# Side-chain replacements in an antibody Fv against a cell division protein

The target was a cell division protein, possibly a single domain of it. Its site combined helical surface with adjoining strands and loops.

Target sequence: MNKCYLSLEITHWVTSALPFRLSCEFSYDTQDPLAVTLLLDSDGERPVRWIFLRELLTEGMAVRSGEGDVAIWPVFDQDGEPSSFRVLLGSDHTALFEIPAEPVEDWLSRTYAMVPLGTELDGVDWDELVQLAE

Starting Fv: VH: DVQLQESGPGLVKPSQSLSLTCTVTGYSITKPAVFNWIRQFPGNKLEWMGYILLYGLTRYNPSLKSRISITRDTSKNQFFLQLNSVTTEDTATYYCAIINLVLSYWGQGTLVTVSA VL: DIVLTQSPTIMSVSPGEKVTLTCSASSSIDSISLYWYQQKPGSSPKVWIYSASNLYSGVPARFSGSGSGTSYSLTISSMEAEDAASYFCLQLFRTPFTFGGGTKLELK

Predicted starting complex, target first:
């Protein structure tokens, strides 16, 4: 079991008041264990692929996180429970998405069952990597 | 009702380790919230020390990076602070806190004095 | 590190006067990440304003918050005796999370 996928419908906020529904796919591959892939408009003609750290997503579901062109933060319901999270993409902050929290939490827990936190580099063949760099 | 309680020794000798426990009731530490250690020095300056969150992911203040460890025991709903090689400059009131964008739950704080 | 600067360190105010406390950030932050805490002696800090402008539950309506980017403020429209406390700003924008140095608000 090398790969783990989640497909769901998300919201693209074109403006603060203008939502569009969008298909997307999260994927995790144990051969690239530090990263997750988000495929936007996965059913469309021109899907857009974003790759960022799994830890960035994990943090972003609990508190604001960000690195480079990606920012992630939770949205809470009336009871203080996270119901969704927002993802801001691009260097000029032009693409805002809102994603249901629960399905992503379930998927993320499966990724951590496959490759636990702190073990992502345990299977790396350091001798092979040194040879390629030569 | 969410409650946090710090526990541990109030007096620690220089060069030893400071160890504190935060016991959380009314809120699961496995939820996607941020479980922080924060200290307040004499003179009232507040310093964020670090956090632990879901799956055991930690972040630490770089000023403490080589000395600090935050861990948890989900079966007891507790999280822990260890600060190694303490000096008198580590004398402070230590708080555990759940702080994220809308939540703010703090313990009452425990004074830890580092003295020979 | 994002440094939050609060001034003055101590402010003495007569009952009924308007109070404005300031918090300046060394670099721009999202307003959703800026918090104000009130602390009275012998107690832990209590969140007062979250995400720059939202009053926490139970906070009197005489309080308000505003700001964006590097400049934030907490305002009390009419000072009351119970408002005498230390006030801290906090940023949750980027680790390490940092507090301002605080302003001690005293009743004249």
């Amino acid at each position: 079991m090398n790969k783990c996928y989640l497909s769901l419908e998300i919201t693209h906020w074109v403006t603060s008041a203008l939502p569009f529904r969008l298909s997307c796919e999260f994927s995790y591959d144990t051969q690239d264990p530090l990263a997750v892939t988000l495929l936007l408009d996965s059913d469309g003609e021109r899907p857009v692929r974003w790759i960022f750290l799994r830890e960035l997503l994990t943090e972003g579901m609990a508190v604001r996180s960000g690195e480079g062109d990606v920012a992630i933060w939770p949205v809470f319901d009336q009871d203080g429970e996270p119901s969704s999270f927002r993802v801001l993409l691009g260097s000029d902050h032009t693409a805002l998405f809102e994603i249901p929290a629960e399905p992503v939490e379930d998927w993320l827990s499966r990724t951590y069952a496959m490759v636990p936190l702190g073990t992502e580099l345990d299977g790396v063949d350091w001798d092979e990597l040194v040879q390629l760099a030569e | 009702d969410v409650q946090l309680q710090e526990s541990g020794p109030g007096l620690v000798k220089p060069s030893q380790s400071l160890s504190l426990t935060c016991t959380v009731t009314g809120y699961s530490i496995t939820k996607p919230a941020v479980f922080n250690w924060i200290r307040q020095f004499p003179g009232n300056k507040l310093e964020w020390m670090g956090y632990i969150l879901l799956y055991g992911l930690t972040r630490y203040n770089p000023s403490l990076k080589s000395r600090i460890s935050i861990t948890r025991d989900t079966s007891k709903n507790q999280f822990f602070l260890q600060l190694n090689s303490v000096t008198t400059e580590d004398t402070a009131t230590y708080y555990c806190a759940i702080i994220n964008l809308v939540l703010s739950y703090w313990g009452q704080g425990t004074l830890v004095t580092v003295s020979a | 590190d994002i440094v939050l600067t609060q001034s003055p360190t101590i402010m003495s105010v007569s009952p009924g006067e308007k109070v404005t406390l300031t918090c300046s950030a060394s670099s721009s932050i999202d307003s959703i990440s800026l918090y104000w805490y009130q602390q009275k002696p012998g107690s832990s800090p209590k969140v007062w304003i979250y995400s720059a402008s939202n009053l926490y539950s139970g906070v009197p309506a005489r309080f308000s918050g505003s700001g964006s980017g590097t400049s934030y403020s907490l305002t009390i429209s009419s000072m009351e005796a119970e408002d005498a406390a230390s006030y801290f700003c906090l940023q949750l924008f980027r680790t390490p999370f940092t507090f301002g140095g605080g302003t001690k608000l005293e009743l004249k």

Numbering ran sequentially along each chain, with binder residues marked VH or VL. The target's helices contributed E55, T58, E59, M61, A62, A101, E105, L108, S109 and Y112. Its strands supplied W73, P74 and F76, and its loops V63, R64, E81, P82 and L117.

All structures and outcomes came from computation, and none was measured. Each round was built on, and compared with, the best design so far, called the incumbent.

## The helical face and its acidic residues

Round 1 replaced Y to F at VH position 55 and F to G at VL position 97. The result was expected to be a much stronger binder and became the incumbent. In CDR-H2, F55 kept tyrosine's packing on target L108, S109 and Y112 but left T58. VL G97 gave up a contact with target V63. Removing a hydroxyl may have suited the largely nonpolar patch, although the replacements were not tested separately.

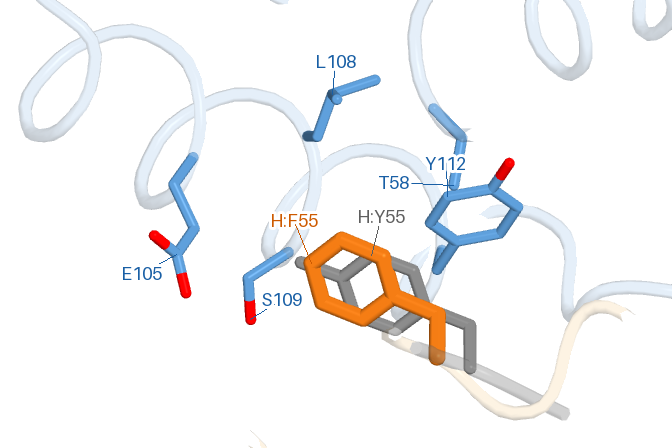
Y to F at VH position 55 beside target T58, E105, L108, S109 and Y112, with the old side chain gray, the new one orange and target residues blue. Here and below, any dashes link polar atoms that lie close in one sampled model; the description keeps to bonds found in a majority of the models.

Round 2 combined P to K at VH position 32 with I to M at VL position 32. Stronger binding was expected, and both were carried forward. The CDR-H1 proline had rested on target A62 and P82. Lysine kept P82, reached M61 and formed a salt bridge with E105, while VL M32 met target W73 as isoleucine had. The new charge pair was the likeliest source of the gain.

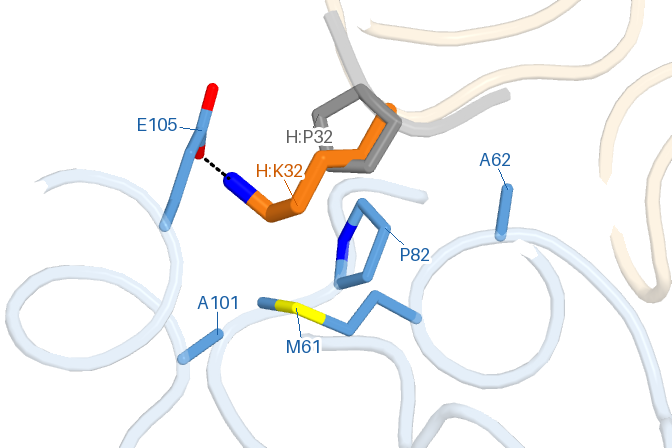
P to K at VH position 32, with target M61, A62, P82, A101 and E105.

Round 3 introduced T to N at VH position 30 and R to I at VH position 59, giving what was expected to be a much weaker binder. Isoleucine still lay against target E59 but could not reproduce arginine's salt bridges to E55 and E59, which probably mattered most. VH N30 also lost threonine's marginal contact with target E105.

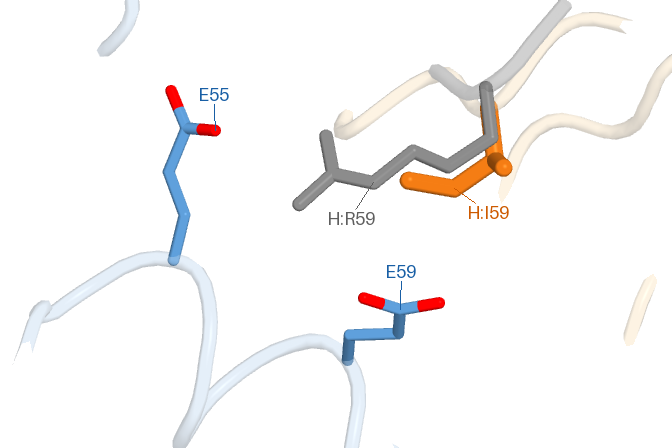
R to I at VH position 59, with target E55 and E59.

In round 4, A to T at VH position 33, F to N at VH position 55 and F to L at VL position 93 together made a far weaker expected binder. No reliable binding mode emerged, so new contacts could not be assigned. The small, polar asparagine plausibly covered the target's L108 and Y112 poorly, but its partners could also have contributed.

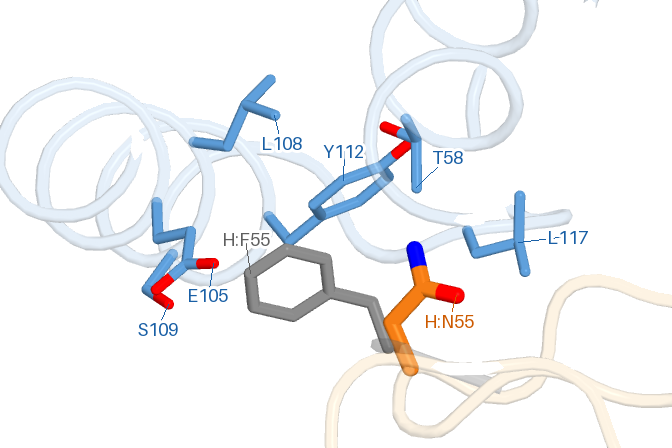
F to N at VH position 55, with target T58, E105, L108, S109, Y112 and L117.

Round 5 made three VH replacements: Y to Q at position 51, R to K at position 59 and L to N at position 103. This variant was expected to bind more weakly. Q51 lost tyrosine's hydrogen bond to target E59, K59 paired with E59 but no longer E55, and N103 lost a faint contact with target G80. Positive charge alone apparently did not substitute for the arginine and tyrosine arrangement.

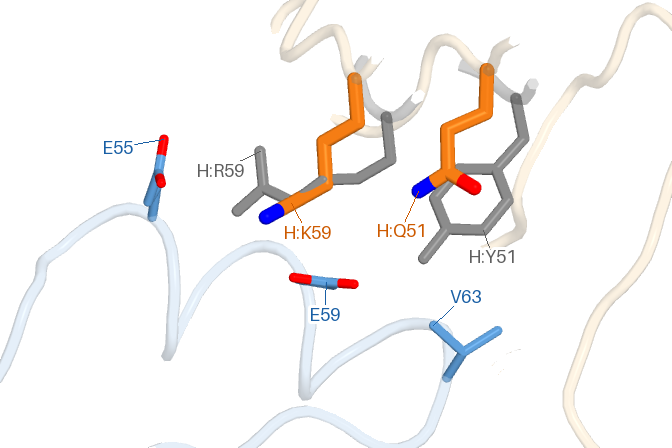
R to K at VH position 59 and Y to Q at VH position 51, with target E55, E59 and V63.

## The CDR3 loops and CDR-H2

Round 6 tried L to F at VH position 103 and L to Y at VL position 92. Expected binding was essentially unchanged, and the incumbent stayed. Before and after, these residues only grazed target G80 and V63, respectively, so the larger rings seemed to find little extra surface.

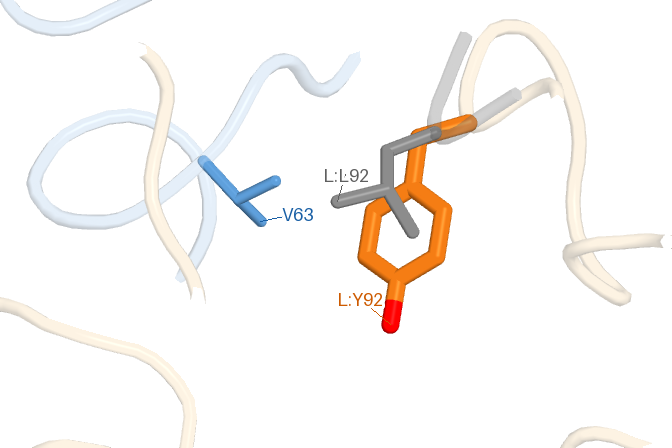
L to Y at VL position 92, with target V63.

Round 7 paired L to F at VH position 57 with L to K at VH position 101. The variant was expected to be a comparable binder and was not retained. F57 kept target E55, E59 and L117 but lost T58, while K101 lay against target F76 as leucine had. VH R59 lost its salt bridge to target E55, suggesting that this bridge alone was not decisive.

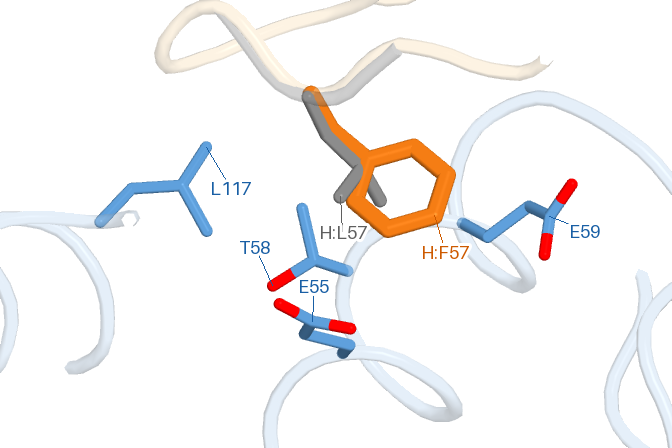
L to F at VH position 57, with target E55, T58, E59 and L117.

Round 8 put L to W at VH position 54 alongside L to F at VH position 57. A much weaker binder was expected, and the complex could not be modelled with confidence. Because F57 had been tolerated in round 7, suspicion fell on tryptophan, perhaps too bulky where leucine had fitted against target T58 and E105.

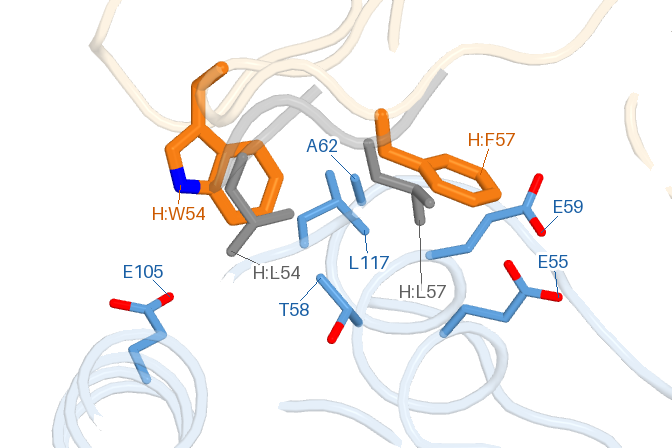
L to F at VH position 57 and L to W at VH position 54, with target E55, T58, E59, A62, E105 and L117.

Round 9 replaced F to Y at VH position 55 and R to I at VH position 59. Binding was expected to be far weaker, and no dependable placement was found. The pair restored the hydroxyl near target L108 and removed the charge facing E55 and E59. The outcome agreed with rounds 1 and 3 without separating the two effects.

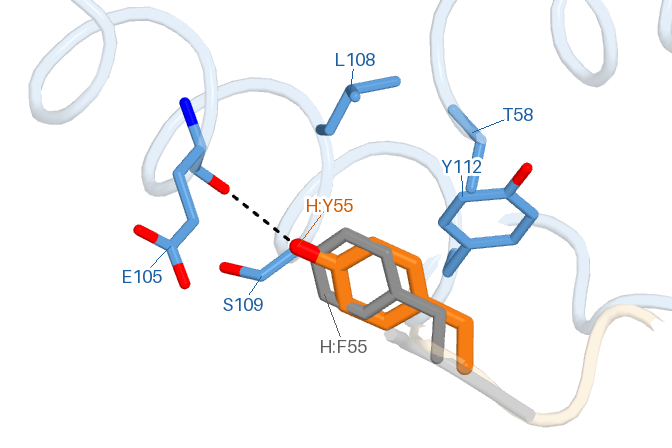
F to Y at VH position 55, with target T58, E105, L108, S109 and Y112.

## Around the target's V63 and R64

Round 10 introduced V to T at VH position 34 and S to D at VL position 33. Expected to be a stronger binder, it became the incumbent. In CDR-L1, serine had only brushed target R64, whereas aspartate packed against it and formed a salt bridge. VH T34 kept target V63 but released A62, which VH K32 picked up. Charge complementarity offered the simplest explanation.

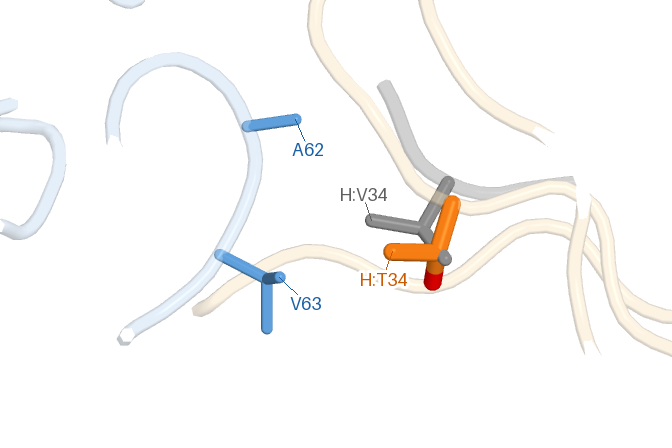
V to T at VH position 34, with target A62 and V63.

With N to T at VH position 100 and L to I at VL position 92, round 11 was expected to bind about as well as the incumbent, which remained. Threonine took over asparagine's packing on target F76, and VH L101 gained target P74. VL position 92 stayed peripheral, its slight contact shifting from target R64 to V63.

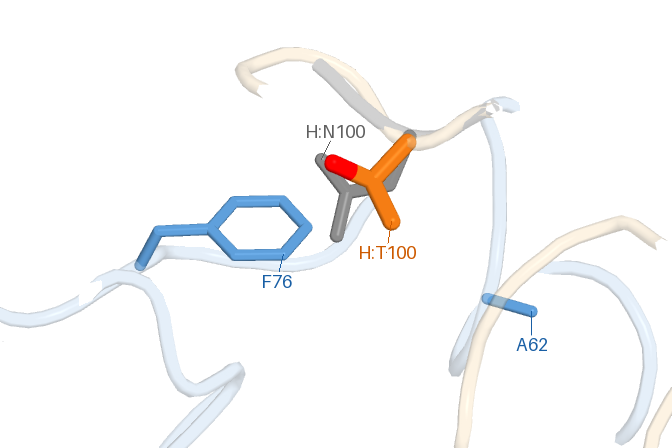
N to T at VH position 100, with target A62 and F76.

Round 12 changed CDR-L3 by F to W at VL position 93 and T to Y at VL position 95. The expectation was a weaker binder. W93 scarcely met target R64, on which phenylalanine had packed, and Y95 lost threonine's slight contact with target E59. VL D30 also lost its salt bridge to R64, and VL M32 left target W73, suggesting that the added bulk disturbed neighbouring contacts.

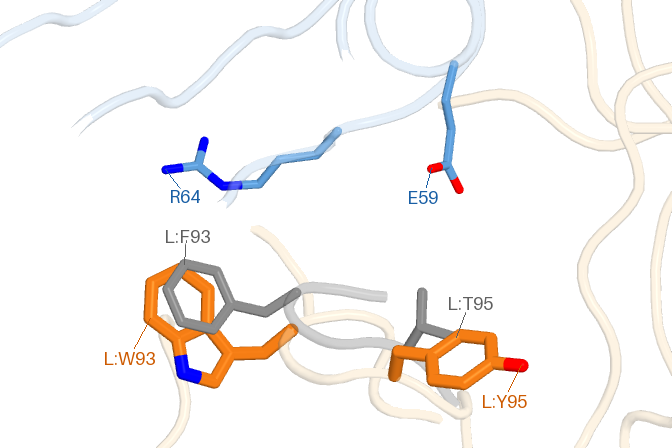
F to W at VL position 93 and T to Y at VL position 95, with target E59 and R64.

Round 13, with K to L at VH position 32 and F to D at VL position 93, was expected to yield a weaker binder. Leucine retained target M61 and P82 but lost A62 and the E105 salt bridge. VL D93 exchanged packing on target R64 for a salt bridge. With VL D33 already serving that arginine, another acid may have added too little to offset the losses.

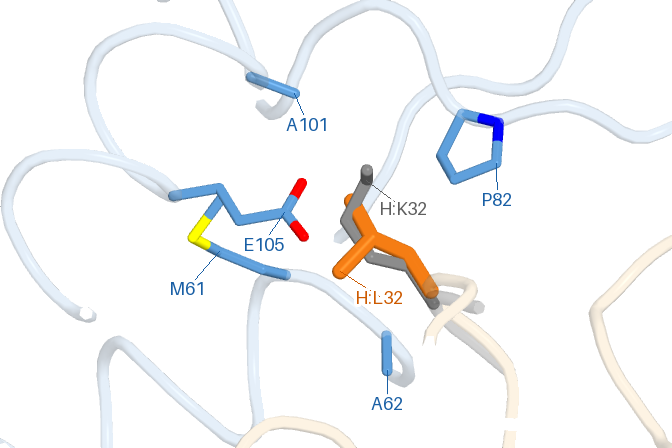
K to L at VH position 32, with target M61, A62, P82, A101 and E105.

## The helical face and the F76 strand

Round 14 combined T to M at VH position 30 with F to Y at VH position 55. It was expected to be a much weaker binder. Tyrosine kept target S109 and Y112 but lost E105 and L108, and M30 made no persistent contact. Since VH T30 had only skimmed target E105, the hydroxyl was the likelier cause, although a structural role for that threonine remained possible.

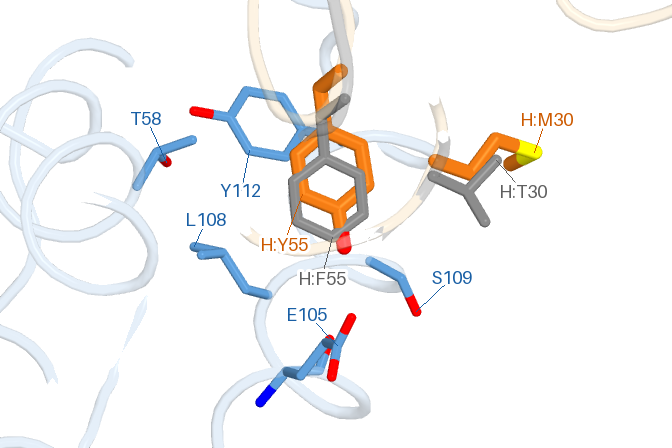
F to Y at VH position 55 and T to M at VH position 30, with target T58, E105, L108, S109 and Y112.

Round 15 made N to T at VH position 100, F to I at VL position 93 and G to F at VL position 97. A stronger binder was expected, and all three entered the incumbent. VH T100 and VL I93 preserved packing on target F76 and R64, respectively, and the restored VL F97 lightly touched target V63. VH L101 gained target P74, while VL M32 left W73. These contacts did not clearly explain the gain, though the neutral round 11 pointed toward the VL replacements.

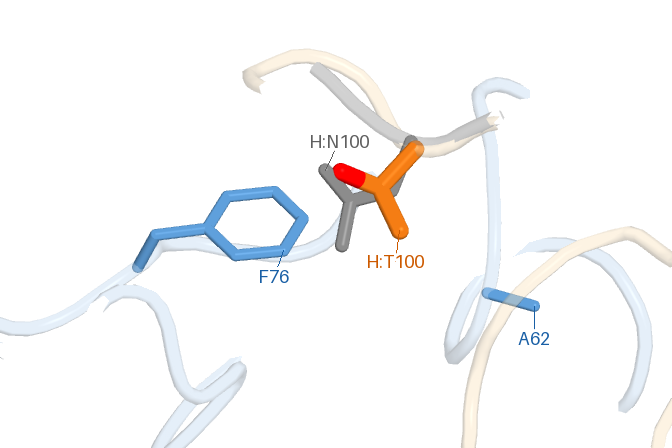
N to T at VH position 100, with target A62 and F76.

Round 16 tried L to F at VH position 53 and F to E at VH position 55. The variant was expected to bind far more weakly and had no trustworthy modelled complex. Glutamate would have put negative charge on the nonpolar patch near target E105, and phenylalanine may have crowded target E59 and A62, where leucine had sat.

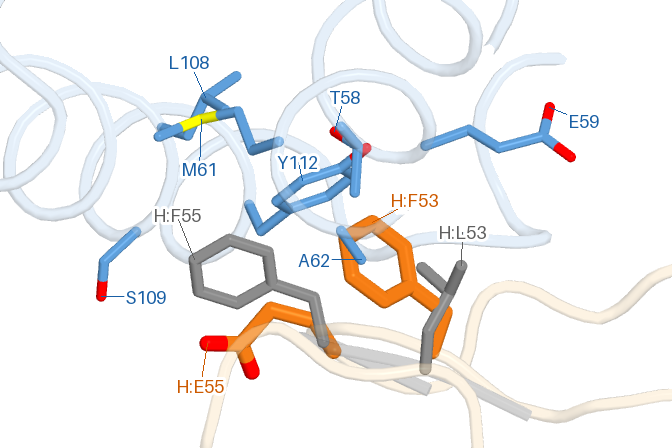
F to E at VH position 55 and L to F at VH position 53, laid onto the earlier design's pose, with target T58, E59, M61, A62, L108, S109 and Y112.

## What the target favored

The round 15 design was the best overall and was expected to be a much stronger binder than the start, with a confidently predicted interface. It differed from the start by VH K32, T34, F55 and T100 and VL M32, D33 and I93.

Final Fv: VH: DVQLQESGPGLVKPSQSLSLTCTVTGYSITKKATFNWIRQFPGNKLEWMGYILLFGLTRYNPSLKSRISITRDTSKNQFFLQLNSVTTEDTATYYCAIITLVLSYWGQGTLVTVSA VL: DIVLTQSPTIMSVSPGEKVTLTCSASSSIDSMDLYWYQQKPGSSPKVWIYSASNLYSGVPARFSGSGSGTSYSLTISSMEAEDAASYFCLQLIRTPFTFGGGTKLELK

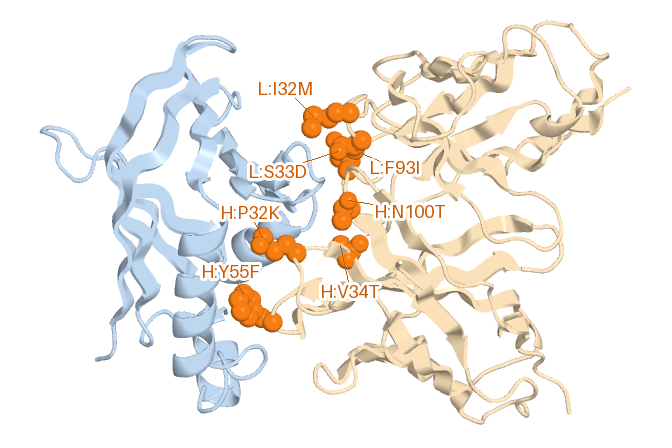
The whole final complex, with the target pale blue, the binder pale orange and side chains differing from the start as orange spheres.

The predictions favored a nonpolar core bordered by matched charges. Phenylalanine at VH position 55 covered target L108, S109 and Y112, supported by leucines at VH positions 53, 54 and 57. The target's acids favored VH K32 opposite E105, VH K31 opposite E81, and VH R59 opposite E55 and E59, with VH Y51 hydrogen bonding to E59. Target R64 favored an acid at VL position 33 and a moderately sized nonpolar side chain at VL position 93. VH positions 100 to 102 packed on target F76 and tolerated some variation, as did the peripheral VH position 103 and VL position 92.

With the caution that replacements were always tested in combination, the predictions argued against polar or charged groups at VH position 55, even a tyrosine hydroxyl. They also disfavored removing the positive charge at VH position 32 or 59, and adding bulk at VH position 53 or 54 or at VL positions 93 and 95.